# An antibody Fv against a PriB/PriC domain protein

The target was a primosomal replication protein PriB/PriC domain protein from Gammaproteobacteria, possibly a single domain of it.

Target sequence: MTLAQVQALIDAYYQAEMDLLAGKTVTFQGRTVSSENLSEIRKGRHEMEQRKQSLLSGRNRLSPSLARFE

Starting antibody Fv: VH: QVQLVQSGAEVKKPGSSVKVSCKASGGSLNFFVVSWVRQAPGQGLEWMGGILIYLGVANYAQKFQGRVTITADESTSTAYMELSSLRSEDTAVYYCARQLETDDDEDKTIVYGLGIWGQGTTVTVSS VL: QSALTQPASVSASPGQSITISCTGTSSDVGGLAYVSWYQQHPGKAPKLLIFDVSKRPSGVSHRFSGSKSGNTASLTISGLQAEDEADYYCSSSPNSFNAVFGTGTKVTVL

The predicted pose of the binder on its target:
Amino acid sequence: MTLAQVQALIDAYYQAEMDLLAGKTVTFQGRTVSSENLSEIRKGRHEMEQRKQSLLSGRNRLSPSLARFE
Amino acid sequence: QVQLVQSGAEVKKPGSSVKVSCKASGGSLNFFVVSWVRQAPGQGLEWMGGILIYLGVANYAQKFQGRVTITADESTSTAYMELSSLRSEDTAVYYCARQLETDDDEDKTIVYGLGIWGQGTTVTVSS
Amino acid sequence: QSALTQPASVSASPGQSITISCTGTSSDVGGLAYVSWYQQHPGKAPKLLIFDVSKRPSGVSHRFSGSKSGNTASLTISGLQAEDEADYYCSSSPNSFNAVFGTGTKVTVL
Repeated sequence: MTLAQVQALIDAYYQAEMDLLAGKTVTFQGRTVSSENLSEIRKGRHEMEQRKQSLLSGRNRLSPSLARFE
Repeated sequence: QVQLVQSGAEVKKPGSSVKVSCKASGGSLNFFVVSWVRQAPGQGLEWMGGILIYLGVANYAQKFQGRVTITADESTSTAYMELSSLRSEDTAVYYCARQLETDDDEDKTIVYGLGIWGQGTTVTVSS
Repeated sequence: QSALTQPASVSASPGQSITISCTGTSSDVGGLAYVSWYQQHPGKAPKLLIFDVSKRPSGVSHRFSGSKSGNTASLTISGLQAEDEADYYCSSSPNSFNAVFGTGTKVTVL
């Protein structure tokens, strides 16, 4: 997955979370979810945020020609 | 190489609904946000909403909340926009557009630009 | 919420440079978080020229450049050509699920 795709997933999980907190129901992966599913949505967002950090960390540890001193 | 092909022009009466389709060829839409943008004659671009196909999650501009529904069919790489309670002011060209895909292994920023656009669908609302 | 403010029109002669401004409010989503620029010829779909304030997609001429300062983003077209005559729109996106477009600028090549 690209960084852009991971960010799009994070944004979608965040949008679903905001809708559930506002008392709406949300279509999610072909299911209707409600505030009872908030923890599942939050967990999904957290997992994608971890993946984003892994991608950023791997990119920041580049070859000597692109090295970034820390 | 990825192309977005939209359904054909529509003529509608006030109070009715229109549903426009946007199908990808040459690639998948599943991990991209697809946006719907309209343009009334002689007017600027107006963002209506967007959907992430893979999750089926959508968001809408406040102006259209309650009248617009954006959906998708993951298996056919097709997005849909339905606008209800049509009025003459809804006469416009309706575009679908997909996020730009950037392929790079360098330290990258988030890309929100709409890199691929459909050809547009003219919707005319008249009595 | 509110459209980003752009000048209604800008004109210049071939070979000159022009700059189009895009101003958001300081109060919300229009604060120019991530700025894109689009070119639209009459009867055609928009084409992405600039993303992330200053980056060009593959295939876009380096005559187009973007910048931002405070609540104002700018598109510069150097070496103006007849084919640059079009409408230009900025947009700002705080995330993948939200965007606001500018009011648009008509560029005329004299």

The site combined a helical face near the target's N terminus with nearby F28 and Q29. Along the helix, nonpolar A8, L9, A12 and A16 lay among Q5, Q7, D11, Y13 and Q15. The heavy chain covered most of this surface, while the light chain met D11 and A12.

Numbering is sequential along each chain and follows no antibody scheme. Binder residues are marked heavy-chain or light-chain; unmarked residues belong to the target. Each mutant was compared with the best design so far, called the reference. However plausible, the structures and binding effects were all computed, not measured.

## 1. Heavy-chain position 108

Introduced into the starting design, K to D at heavy-chain position 108 produced a gain in predicted binding. The lysine, in CDR-H3, had only grazed L3, L56 and R59, whereas the aspartate formed a salt bridge with R59. Reversing a positive charge beside an arginine probably turned repulsion into attraction. This mutant became the reference.

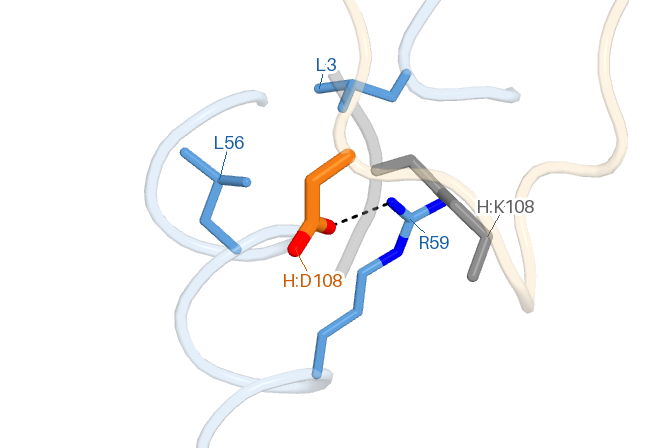
Heavy-chain K to D at position 108 beside L3, L56 and R59, with the old side chain gray, the new one orange and target residues blue. Here and below, any dashes link polar atoms that lie close in one sampled model; the discussion ignores those that don't recur across predictions.

## 2. Heavy-chain position 112

With Y to E at heavy-chain position 112, predicted affinity fell sharply. This CDR-H3 tyrosine had hydrogen-bonded to D11. The mutant could not be placed reliably on the target, but a glutamate here would presumably face D11 with a like charge and no hydrogen to donate. The tyrosine was kept.

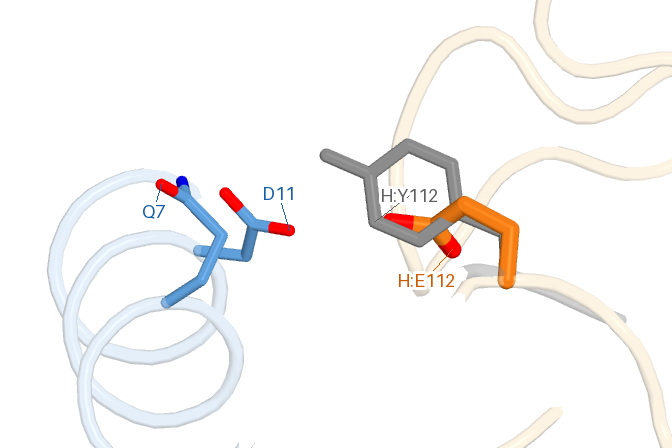
Heavy-chain Y to E at position 112, superimposed on the reference pose, with Q7 and D11.

## 3. Light-chain position 96

What S to G at light-chain position 96 did to predicted binding was reduce it greatly. The CDR-L3 serine had rested against D11, hydrogen-bonding through both backbone and side chain. No dependable complex emerged for the mutant. Glycine lacks the hydroxyl and may also have loosened the loop. The reference stood.

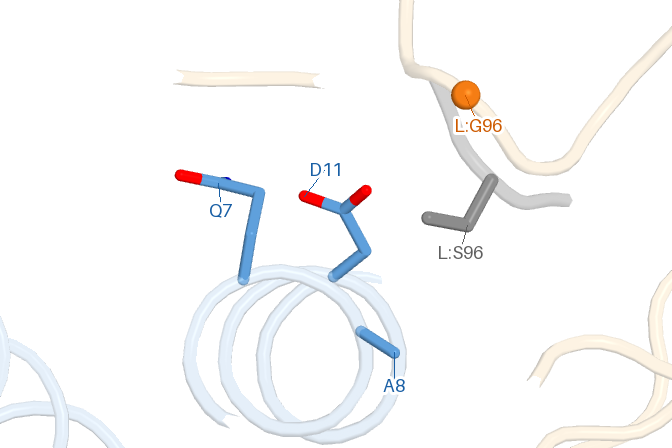
Light-chain S to G at position 96, overlaid on the reference pose, with Q7, A8 and D11.

## 4. Heavy-chain position 104

The verdict on D to N at heavy-chain position 104 was essentially unchanged predicted binding. The CDR-H3 aspartate had brushed R59, and the asparagine made no lasting contact. Heavy-chain D108 meanwhile exchanged its R59 salt bridge for packing against L56, suggesting that the bridge itself was dispensable. The change was not adopted.

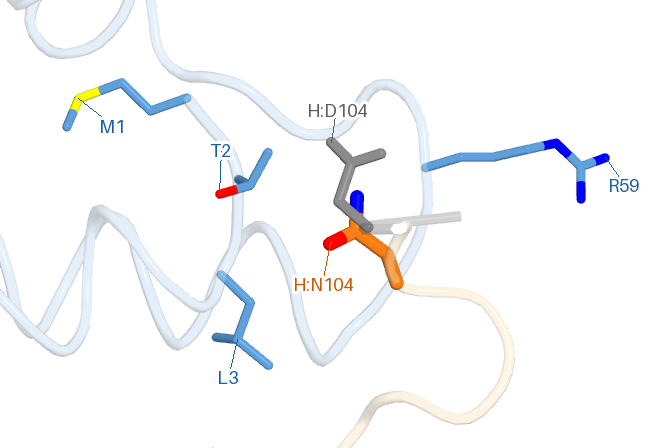
Heavy-chain D to N at position 104, with M1, T2, L3 and R59.

## 5. Heavy-chain position 52

The mutant with L to V at heavy-chain position 52 was predicted to be an impaired binder. The CDR-H2 leucine had covered A8, L9 and A12; the shorter valine no longer reached L9. Heavy-chain V33 gained contact with A8, but heavy-chain Y112 lost its hydrogen bond to D11. Reach across the helix appeared to matter, and leucine stayed.

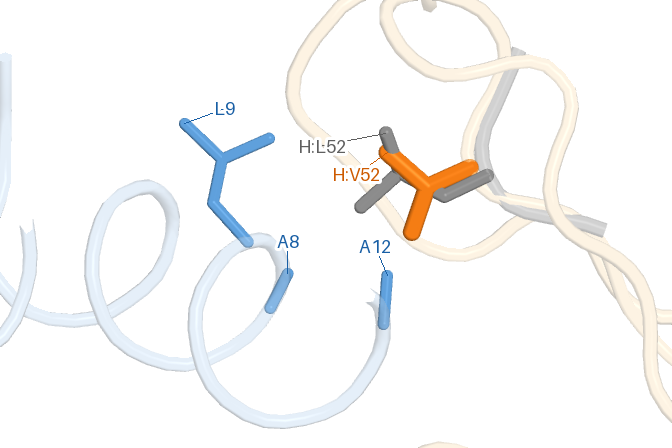
Heavy-chain L to V at position 52, with A8, L9 and A12.

## 6. Heavy-chain position 59

Introduced into the reference, N to Y at heavy-chain position 59 produced a loss in modelled binding. The CDR-H2 asparagine had hydrogen-bonded to Q15. Tyrosine still lay against Q15 but bonded to the backbone of A12 and A16, while heavy-chain V57 lost its packing on all of these residues. The ring apparently gained its contacts by displacing a neighbor, and it was not retained.

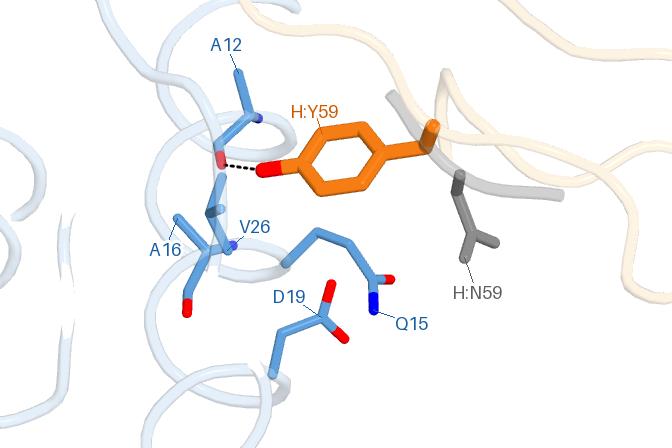
Heavy-chain N to Y at position 59, with A12, Q15, A16 and D19.

## 7. Heavy-chain positions 52 and 107

With L to Y at heavy-chain position 52 and D to E at heavy-chain position 107, computed affinity fell. Tyrosine kept the contacts with A8, L9 and A12, but heavy-chain F31 lost M1 and heavy-chain L55 lost Y13, perhaps through crowding. In CDR-H3, the aspartate's backbone hydrogen bond to R59 gave way to a glancing contact with L3. Neither change could be blamed separately, and both were dropped.

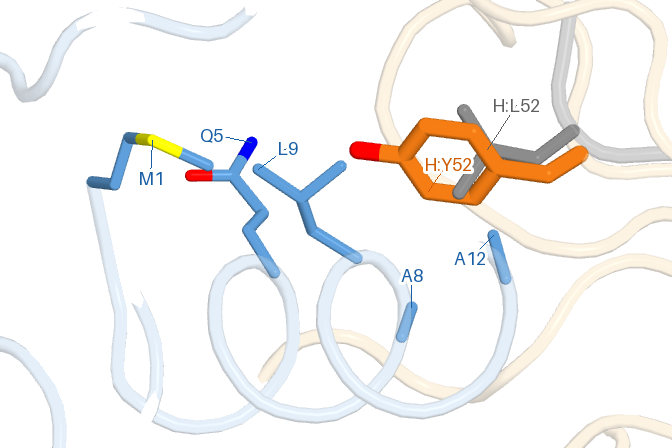
Heavy-chain L to Y at position 52, with M1, Q5, A8, L9 and A12.

## 8. Heavy-chain position 31

Relative to the reference, F to A at heavy-chain position 31 reduced predicted binding. The CDR-H1 ring had spanned M1, Q5 and L9, whereas alanine reached only Q5. New packing of heavy-chain Y54 against L9 apparently did not replace the lost nonpolar cover. The reference was kept.

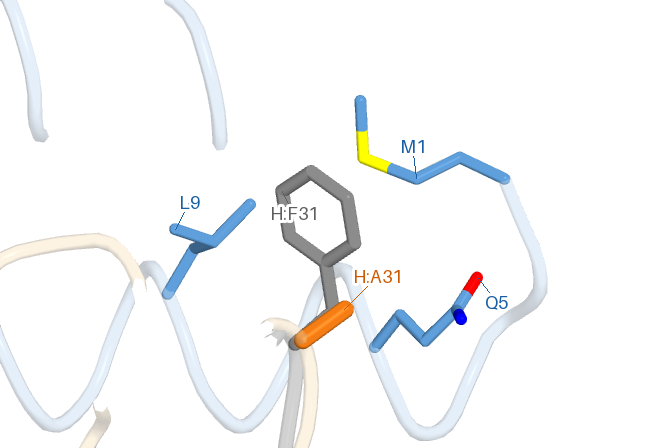
Heavy-chain F to A at position 31, with M1, Q5 and L9.

## 9. Heavy-chain positions 55 and 108

The verdict on L to Y at heavy-chain position 55 with D to E at heavy-chain position 108 was greatly reduced predicted binding. The CDR-H2 leucine had nestled among L9, Y13, F28 and Q29, with a main-chain hydrogen bond to Q29, and the aspartate had paired with R59. The mutant had no convincing bound arrangement. Tyrosine may have overfilled the recess, though the glutamate could also have contributed. Neither was kept.

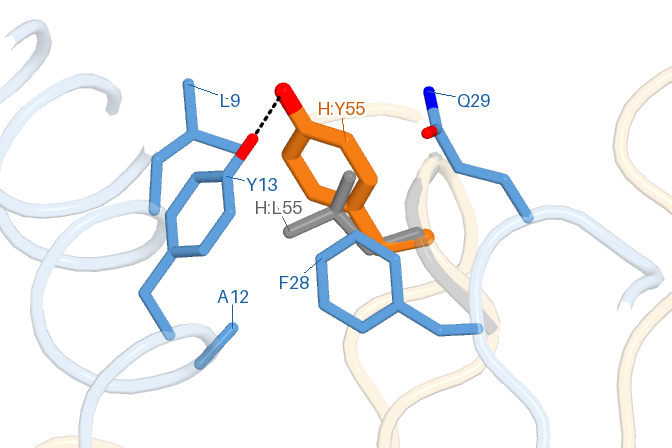
Heavy-chain L to Y at position 55, with L9, Y13, F28 and Q29.

## 10. Heavy-chain position 108 and light-chain position 96

The mutant combining D to L at heavy-chain position 108 with S to W at light-chain position 96 was predicted to be severely impaired. Its placement was too uncertain to show contacts. The changes replaced the polar partners of R59 and D11 with hydrophobic groups. The earlier glycine mutant made loss of the serine a plausible cause, although the effects were not separated here. Both changes were discarded.

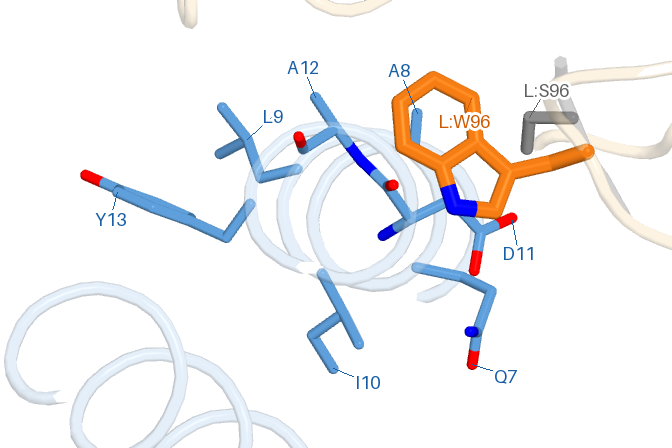
Light-chain S to W at position 96, superimposed on the reference pose, with target residues Q7 through Y13.

## 11. Heavy-chain position 31 and light-chain position 95

Introduced together, F to Y at heavy-chain position 31 and N to G at light-chain position 95 produced no appreciable change in predicted binding. Tyrosine preserved the packing against M1, Q5 and L9, and the glycine in CDR-L3 gave up only a marginal contact with D11. Heavy-chain E101 gained a hydrogen bond to T2 as heavy-chain N59 lost its bond to Q15, possibly an even trade. The reference remained.

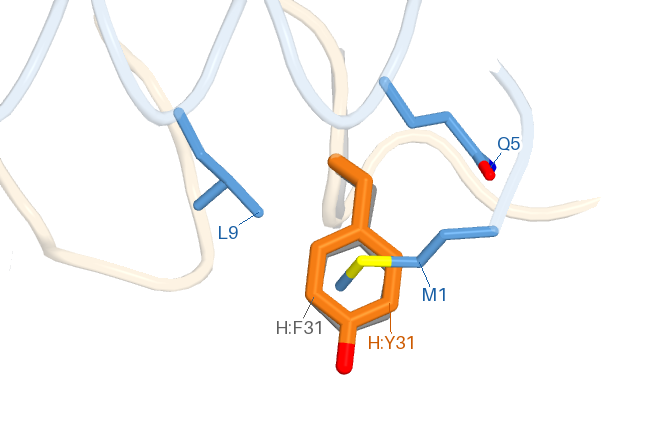
Heavy-chain F to Y at position 31, with M1, Q5 and L9.

## 12. Heavy-chain position 57

With V to L at heavy-chain position 57, predicted affinity fell steeply. The CDR-H2 valine had fitted against A12, Q15, A16 and F28. Leucine lost Q15, heavy-chain N59 lost its hydrogen bond to that residue, and heavy-chain L55 no longer packed against Q29. Even an extra methylene seemed enough to disturb this closely fitted loop, and valine stayed.

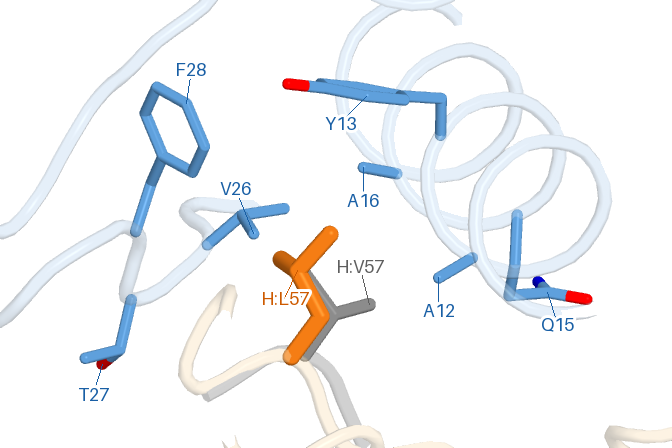
Heavy-chain V to L at position 57, with A12, Q15, A16 and F28.

## 13. Heavy-chain position 55

What L to N at heavy-chain position 55 did to modelled binding was weaken it severely. Asparagine retained the F28 contact and the main-chain bond to Q29, but not the packing against L9, Y13 and Q29. Heavy-chain F32 also lost Q5, and heavy-chain V57 lost A16. A polar amide of similar size was apparently no substitute in this largely hydrophobic recess. Leucine was retained.

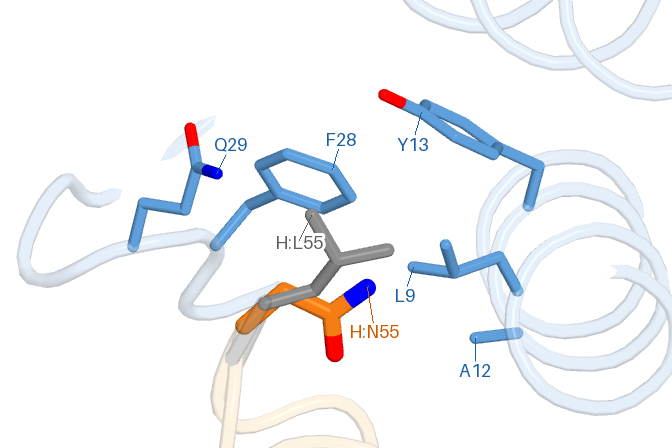
Heavy-chain L to N at position 55, with L9, Y13, F28 and Q29.

## 14. Heavy-chain positions 52 and 54

The verdict on L to D at heavy-chain position 52 with Y to S at heavy-chain position 54 was much weaker predicted binding. No reliable complex was obtained. The leucine had lain across A8, L9 and A12, while the tyrosine had only skimmed L9 and Q29. The cost of burying a carboxylate on nonpolar surface was the likelier cause, though it was not tested alone. Neither change was kept.

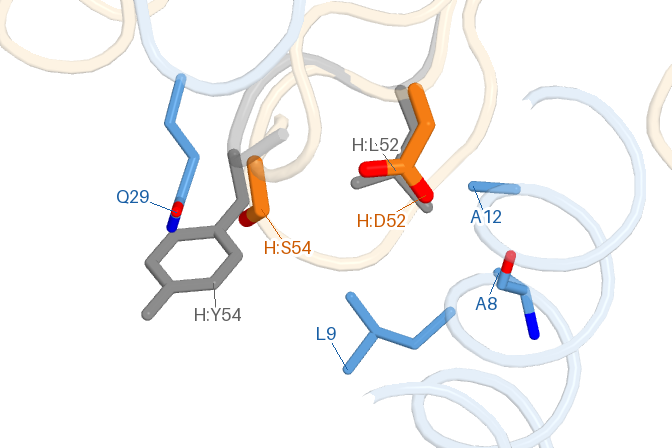
Heavy-chain L to D at position 52 and Y to S at position 54, overlaid on the reference pose, with A8, L9, A12 and Q29.

## 15. Heavy-chain positions 31 and 99

The mutant with F to Y at heavy-chain position 31 and Q to G at heavy-chain position 99 was predicted to be an improved binder. Tyrosine again preserved the contacts with M1, Q5 and L9. Glycine gave up a faint contact with A8, and heavy-chain E101 gained packing against T2. Since the tyrosine had also appeared in a neutral pair, glycine may have helped CDR-H3 settle, but no mutant isolated it. Both changes entered the reference.

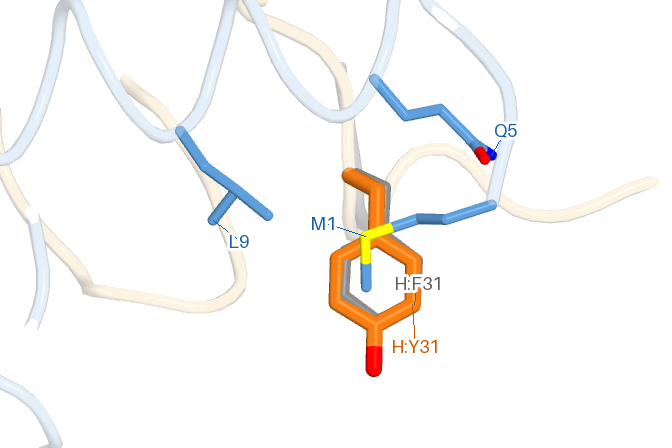
Heavy-chain F to Y at position 31, beside M1, Q5 and L9.

## 16. Heavy-chain positions 54 and 55

Introduced into the new reference, Y to N at heavy-chain position 54 and L to H at heavy-chain position 55 produced a large loss in predicted binding. Asparagine lost the tyrosine's slight contacts with L9 and Q29. Histidine added a hydrogen bond to Q29 but lost Y13, and heavy-chain E101 and D104 stopped packing against T2. The added bond apparently could not offset poorer packing, although the changes were not separated. Both were dropped.

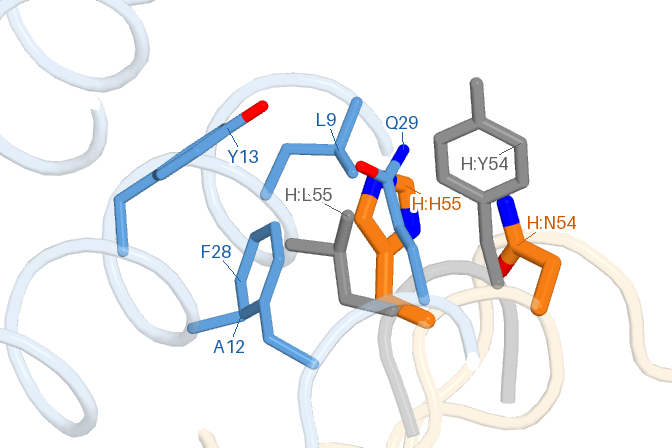
Heavy-chain Y to N at position 54 and L to H at position 55, with L9, Y13, F28 and Q29.

## 17. Heavy-chain position 101

With E to D at heavy-chain position 101, predicted affinity rose. Aspartate kept the hydrogen bond and packing with T2. Neighboring heavy-chain T102 now lay against A4 and bonded to its backbone, while heavy-chain D104 lost contact with T2. The shorter side chain probably drew this part of CDR-H3 toward the helix. The change was carried forward.

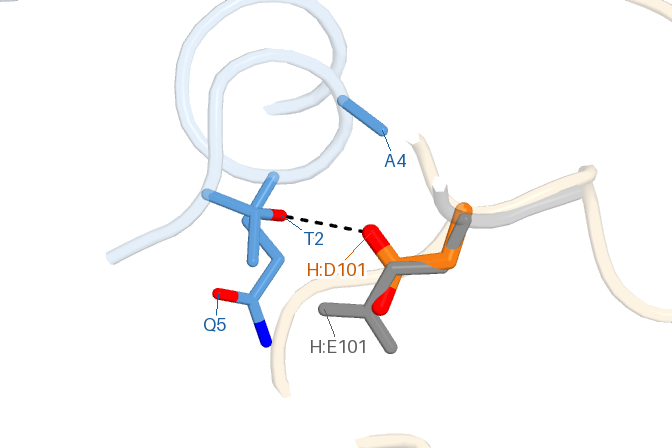
Heavy-chain E to D at position 101, with T2, A4 and Q5.

## 18. Heavy-chain position 57

Relative to the reference, V to W at heavy-chain position 57 greatly reduced predicted binding. Tryptophan kept A12, Q15 and A16 but lost F28. Heavy-chain L55 lost its packing against Q29, and heavy-chain N59 disengaged from Q15. As with leucine here, added bulk seemed to dislodge the neighbors. The change was rejected.

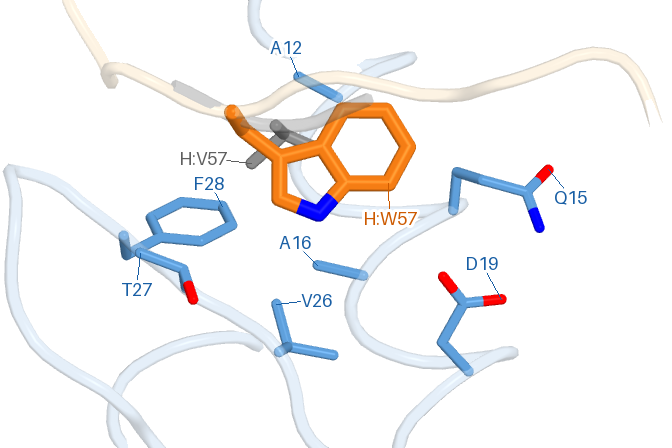
Heavy-chain V to W at position 57, with A12, Q15, A16 and F28.

## The resulting design and the target's preferences

The best design was mutant 17, predicted to bind far better than the start, with a confidently modelled interface. Its changes were all in the heavy chain: F to Y at position 31, Q to G at position 99, E to D at position 101 and K to D at position 108.

Final sequence: VH: QVQLVQSGAEVKKPGSSVKVSCKASGGSLNYFVVSWVRQAPGQGLEWMGGILIYLGVANYAQKFQGRVTITADESTSTAYMELSSLRSEDTAVYYCARGLDTDDDEDDTIVYGLGIWGQGTTVTVSS VL: QSALTQPASVSASPGQSITISCTGTSSDVGGLAYVSWYQQHPGKAPKLLIFDVSKRPSGVSHRFSGSKSGNTASLTISGLQAEDEADYYCSSSPNSFNAVFGTGTKVTVL

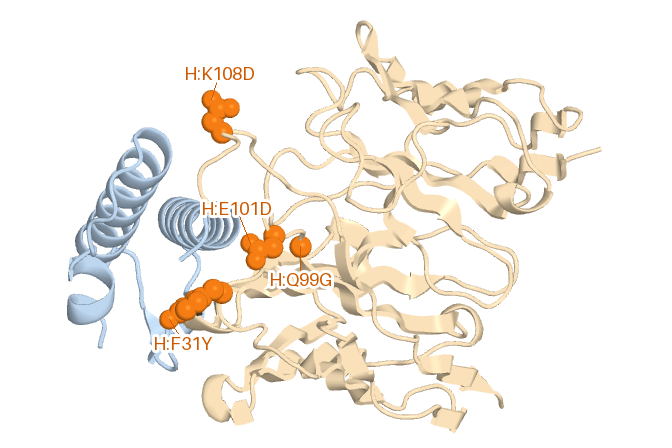
The final complex, with the target pale blue, the binder pale orange and the side chains that differ from the start as orange spheres.

The predictions favored a closely fitted aliphatic core in CDR-H2: heavy-chain L52 over A8, L9 and A12, heavy-chain L55 between the helix and F28, and compact heavy-chain V57 against A12, Q15, A16 and F28. Beside this core they favored an aromatic ring at heavy-chain position 31, a small amide at heavy-chain position 59 for Q15, and hydrogen-bond donors for D11, supplied by heavy-chain Y112 and light-chain S96.

Every predicted gain involved CDR-H3. Aspartate was preferred at heavy-chain position 101, beside T2, and at heavy-chain position 108, where it finally rested against L56 and where removing the lysine may have mattered more than any salt bridge. The predictions argued against resizing the core side chains or making them polar, stripping D11 of its hydroxyl partners, and adding hydrogen bonds at the expense of neighboring packing.